Engineer: The target is an HTH araC/xylS-type domain-containing protein from Verrucomicrobiota.

Target sequence: MGYEAARLLSIMMNGKSIENDHLITIPIKDIIARESTNTFAIEDLVVTQAVQYIRAVAPVYPIHVSEVAARSSLSLSGFNKHFSQHMGHTPKEEIKRVRLAKIQASLKNSNDKISKIAKDMKFGSPEELSRFFKRETGMVPKEYRSRYQNVNSL

Starting minibinder: QKVTDEEIFRAALANFGIGFDVAQGRYSPEYLKKIDEALEIFERMKAQGVQPEYAENAIKQLREAKALIEAAQ

Analyst: Nothing here is measured; all structures and outcomes are computed predictions.

Engineer: Does F16I make a stronger binder, a weaker one, or no change?

Analyst: Weaker, by prediction. On the binder's first helix, F16 rests against target Q49, A50, Y53, V68 and R71. Isoleucine keeps only Q49 and Y53, probably because it cannot span the surface that the ring covers.

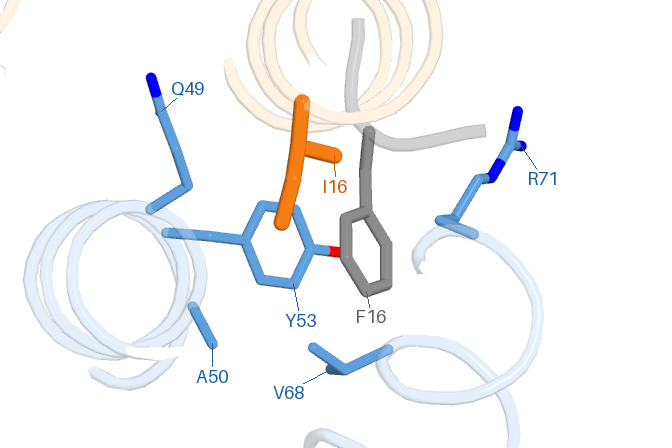
F16I beside target Q49, A50, Y53, V68 and R71, with the old side chain gray, the new one orange and target residues blue. In every panel, a dashed line is a polar contact in that particular model; a bond that most other predictions lack is treated as absent in the text.

Engineer: What is your verdict on L13D?

Analyst: Favourable; predicted binding goes up. On helix 1, leucine lies against target Y53 and R71, whereas aspartate forms a salt bridge with R71. Pairing that positive charge seems worth more than the nonpolar contact. This becomes the running best.

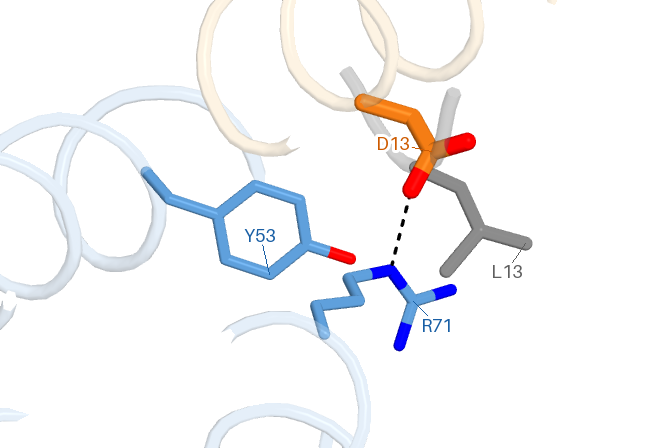
L13D with target Y53 and R71.

Engineer: With A65M, does the binder become less sticky?

Analyst: Yes, less sticky in the model. On helix 3, alanine only grazes target I28. Methionine settles against it, and binder F20 gains contact with target S73. These added contacts do not explain the decline.

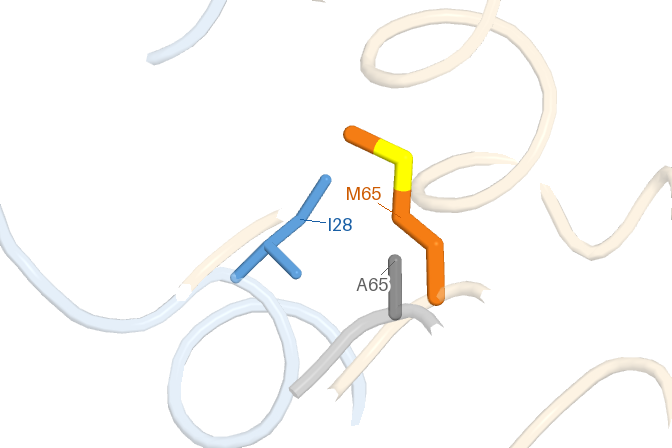
A65M with target I28.

Engineer: Is E6A/D13L/Q24A stronger, weaker or unchanged?

Analyst: Far weaker by prediction, with no reliable placement on the target. All sit on helix 1, where E6 and Q24 merely brush target Y61 and I42, and D13 pairs with target R71. Losing that salt bridge may contribute, but the starting design docks with L13, so it is unlikely to be the whole cause.

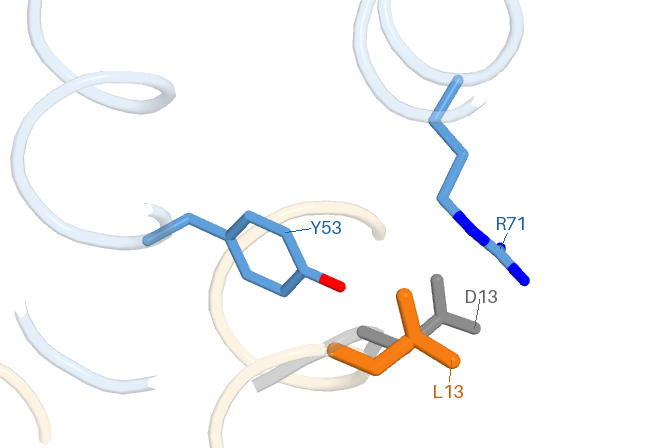
D13L with target Y53 and R71.

Engineer: How would you judge A12V/F16L/F20V/Q61V?

Analyst: Very unfavourable; predicted binding drops sharply and the docking becomes uncertain. In the running best, A12 and F16 meet target Y53, F20 covers target I42, V46 and S72, and Q61 on helix 3 hydrogen-bonds to target Q49. Removing both rings while enlarging A12 may spoil the fit, though no mutation is isolated.

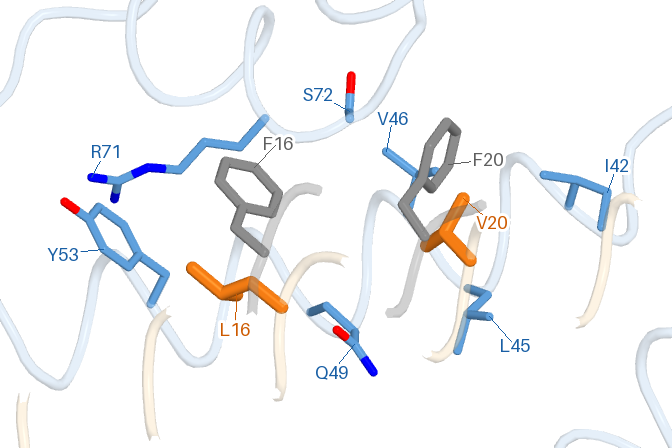
F16L/F20V with target I42, V46, Q49, Y53 and S72.

Engineer: Does D5Y cost the binder any grip?

Analyst: Yes, a great deal in the model, which finds no dependable bound arrangement. Early in helix 1, D5 nestles against target V60 and Y61 and forms a salt bridge with K122. Tyrosine removes the charge and adds bulk, and either could be responsible.

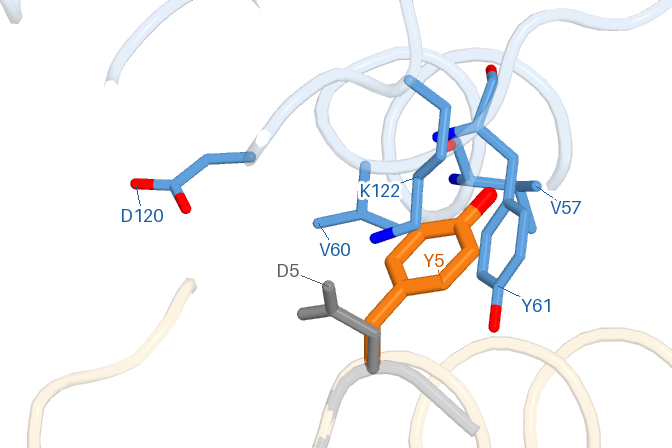
D5Y laid onto the earlier design's pose, near target V60, Y61, D120 and K122.

Engineer: Where does F9P fall: stronger, weaker or no change?

Analyst: Weaker, as computed. Proline still meets target V57 and Y61, as phenylalanine does, but binder D5 loses its contact with Y61. Proline lacks the backbone hydrogen that a helix normally uses, so it may distort helix 1.

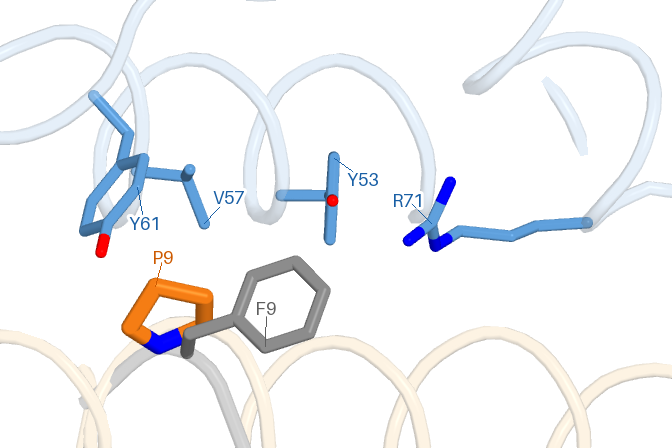
F9P with target Y53, V57, Y61 and R71.

Engineer: What verdict does L68I get?

Analyst: Neutral; predicted binding is about flat. On helix 3, leucine touches target I32, while isoleucine finds no consistent partner. That contact appears to matter little, and the running best keeps L68.

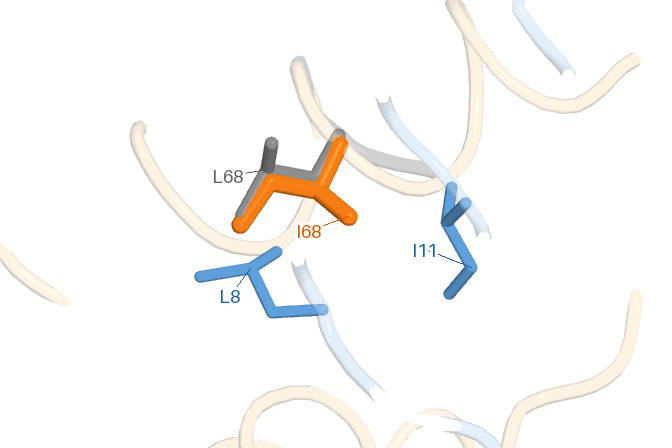
L68I near target L8 and I11, with the old binder laid onto the new pose.

Engineer: Is Y27V/Q51L/E64V/A65Y less sticky?

Analyst: Yes, far less by prediction, and the binder shifts. In its loops, V27 trades a faint touch on target I32 for contact with I26 and a backbone hydrogen bond with I24, while L51 loses glutamine's hydrogen bond to the target A56 backbone. On helix 3, position 64 moves from target K29 to A5, and Y65 hydrogen-bonds to target Q49. New contacts in a shifted pose need not mean a better fit.

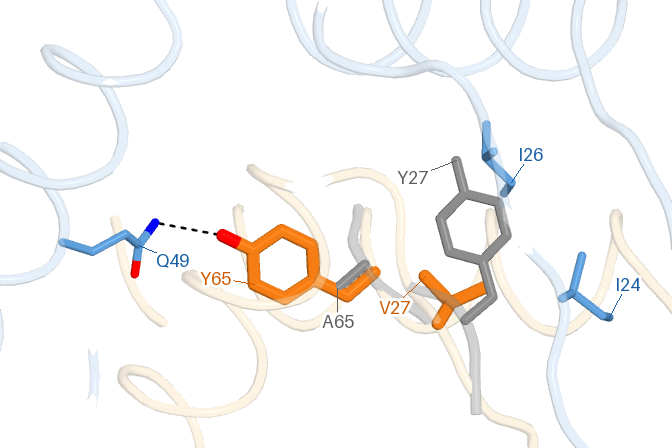
Y27V/A65Y near target I24, I26 and Q49, with the old binder laid onto the new pose.

Engineer: Would you class F20R/A23K/Y27K/N57S as stronger, weaker or unchanged?

Analyst: About unchanged in predicted binding, so it is not carried forward. R20 replaces the ring's contacts with target I42, V46 and S72 by a hydrogen bond to the R71 backbone. Position 23 moves from target I28 to L45, and K27 has no lasting partner. S57 gains a hydrogen bond to target Q52, while binder Q61 loses its bond to target Q49. Gains and losses may cancel.

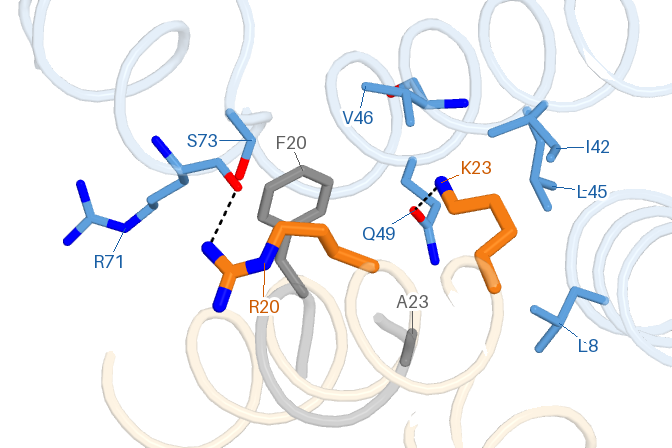
F20R/A23K with target I42, L45, V46 and R71.

Engineer: What is the verdict on A65W?

Analyst: Unfavourable; modelled binding goes down. Alanine's light touch on target I28 becomes an equally light one on Q49. The pose moves, with binder Q61 leaving target I28 and binder F9 reaching target Y53. Together with A65M, this suggests that bulk suits position 65 poorly.

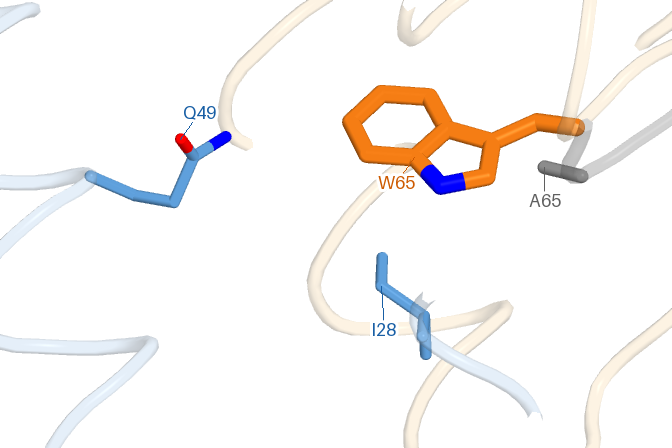
A65W with target I28 and Q49.

Engineer: Does G19T make the binder less sticky?

Analyst: No, it is predicted to be stickier. Glycine on helix 1 hardly reaches target I28, while threonine rests on it and hydrogen-bonds to Q49. Its methyl and hydroxyl groups plausibly suit this mixed surface. Binder N15 also gains a backbone hydrogen bond to target Q49, and G19T joins the running best.

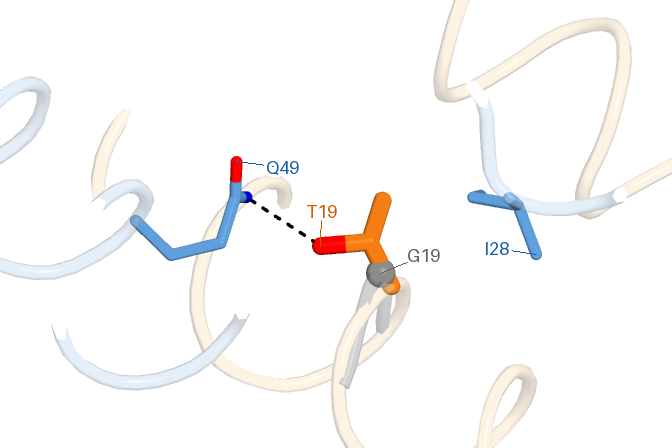
G19T with target I28 and Q49.

Engineer: Stronger, weaker or no change for D5L/F16Q/Q51M/E53Q?

Analyst: Far weaker in the prediction, with no trustworthy pose. The variant removes the charge paired with target K122, the ring against target Y53 and the amide bonded to target A56. Any of these could matter. Binder E53 only skims target H22 and L23 beforehand.

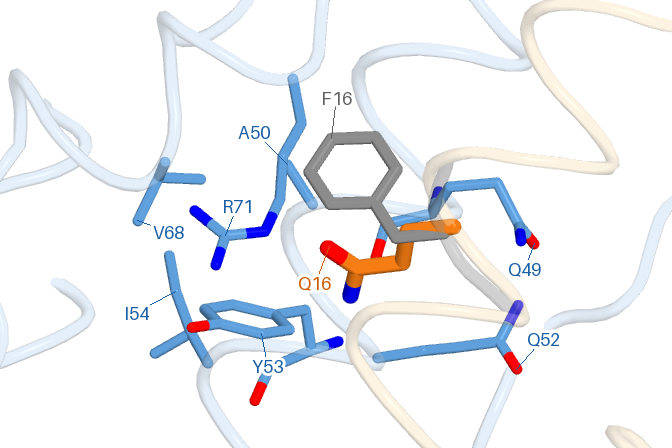
F16Q laid onto the earlier design's pose, near target Q49, A50, Y53, V68 and R71.

Engineer: How do you judge D13F/A23K/Q24H/N57E?

Analyst: Very unfavourable; expected binding falls steeply, and no convincing complex emerges. Phenylalanine cannot keep the salt bridge to target R71, a plausible cause. However, Q24's contact with target I42, N57's with target T25 and A23's glancing contacts are also at stake.

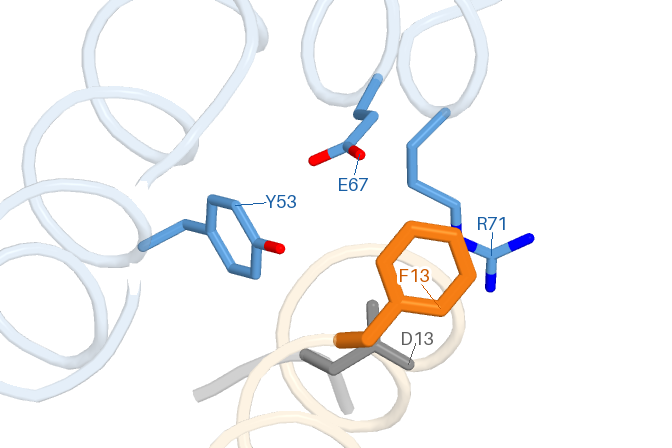
D13F with target Y53, E67 and R71.

Engineer: Does D5E loosen the binder's hold?

Analyst: Yes, greatly, in the model. Glutamate keeps target V60 but loses Y61 and the K122 salt bridge, and it lies near the target's negative D120. The extra carbon apparently carries the charge from attraction into repulsion, so length seems to matter as well as sign.

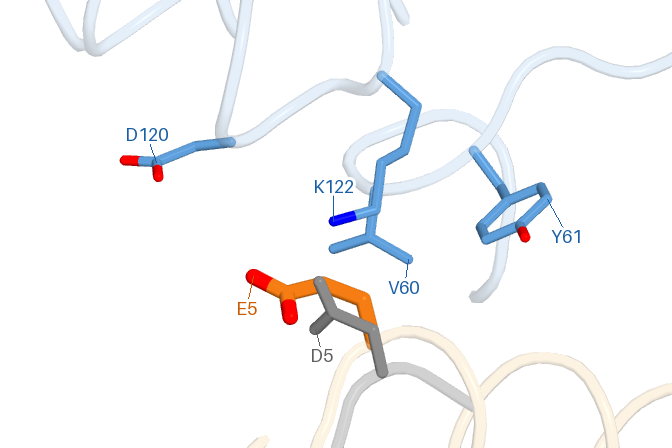
D5E with target V60, Y61, D120 and K122.

Engineer: Is F16L/A23I/L68D stronger, weaker or the same?

Analyst: Stronger by prediction, and it becomes the running best. I23 sits against nonpolar target I42 and L45, which alanine scarcely reaches. Position 68 exchanges target I28 for a salt bridge with K29. L16 retains only target Q49 and Y53, as isoleucine does, although binder F20 now reaches target Q49 and R71. The other mutations may be offsetting a cost at position 16.

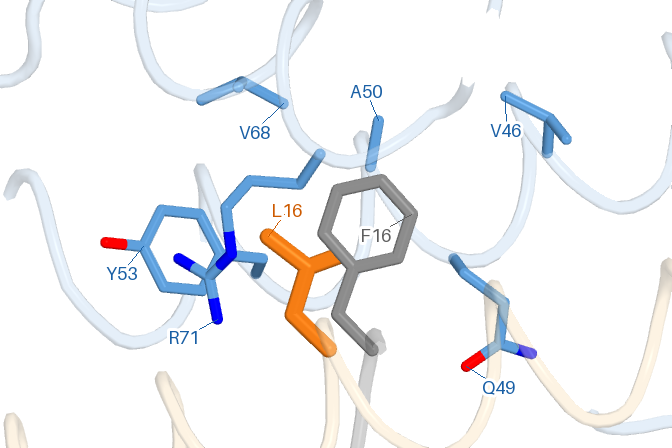
F16L with target Q49, A50, Y53, V68 and R71.

Engineer: Your verdict on L16F/F20M/Y27K/Y54V?

Analyst: Favourable; computed binding rises, and all are carried forward. F16 regains target A50 and R71, while M20 keeps only target V46. On helix 3, V54 retains target A56, adds R55 and makes a backbone hydrogen bond to Q52. K27 has no stable contact. The pose shifts and binder D68 loses its salt bridge. The restored ring may help, but its share cannot be separated.

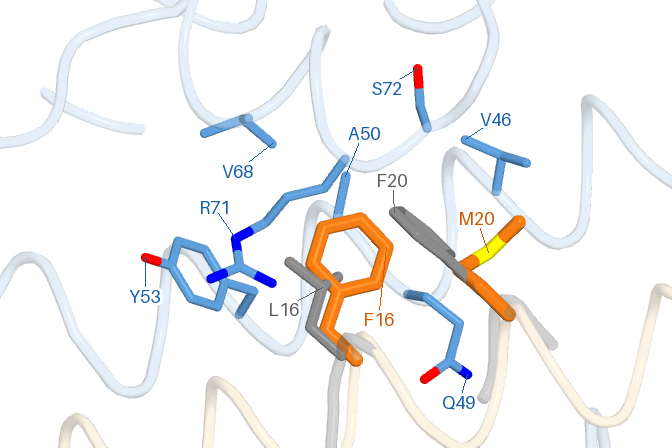
L16F/F20M near target V46, Q49, A50, Y53 and R71, with the old binder laid onto the new pose.

Engineer: With E64H, is the binder less sticky?

Analyst: No, about equally sticky in the model. The pose moves, but neither side chain at this helix 3 position holds on to the target. E64 stays.

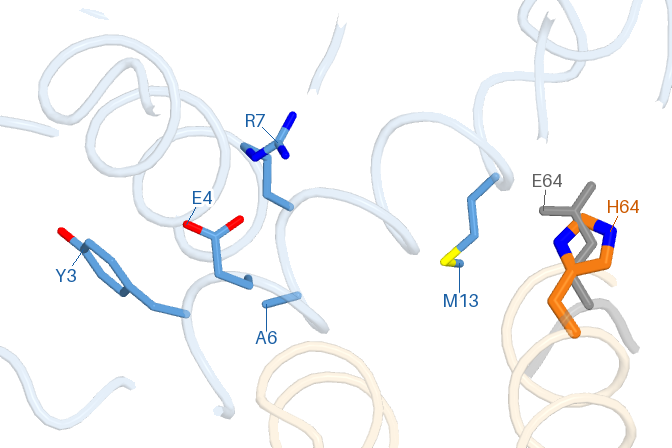
E64H with target Y3, E4, A6, R7 and M13.

Engineer: Which design is best overall?

Analyst: The one carrying L13D/G19T/F20M/A23I/Y27K/Y54V/L68D. It is predicted to bind far better than the start, with a confidently modelled interface.

Its sequence: QKVTDEEIFRAADANFGITMDVIQGRKSPEYLKKIDEALEIFERMKAQGVQPEVAENAIKQLREAKADIEAAQ

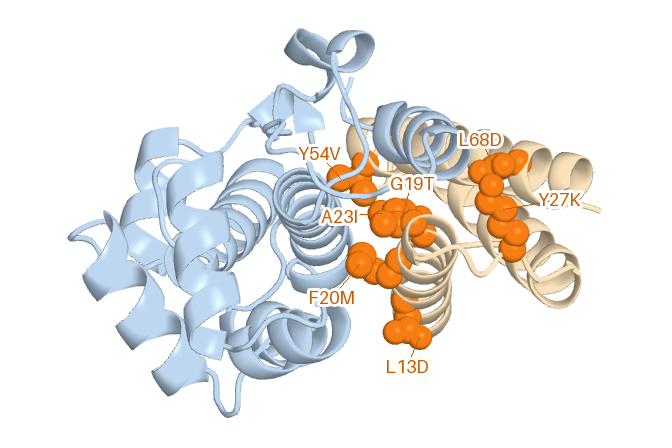
The whole final complex, with the target pale blue, the binder pale orange and side chains that differ from the start as orange spheres.

Engineer: What does this target want from a binder?

Analyst: The predictions favor a first helix that combines nonpolar contact with well-placed negative charges. Aspartates at binder positions 5 and 13 pair with target K122 and R71. F9 covers target V57 and Y61, while small A12 and aromatic F16 meet target Y53. Threonine suits position 19, beside target Q49.

Nonpolar M20 meets target V46, and I23 meets target L9 and L45, although both arrive only in combinations. The same caveat applies to V54, which joins the hydrogen-bonding Q51 around target A56.

The predictions argue against a longer or aromatic side chain at binder position 5, proline at 9 and bulk at 65. They also discourage giving up the charge at 13, or the ring at 16 without compensating changes.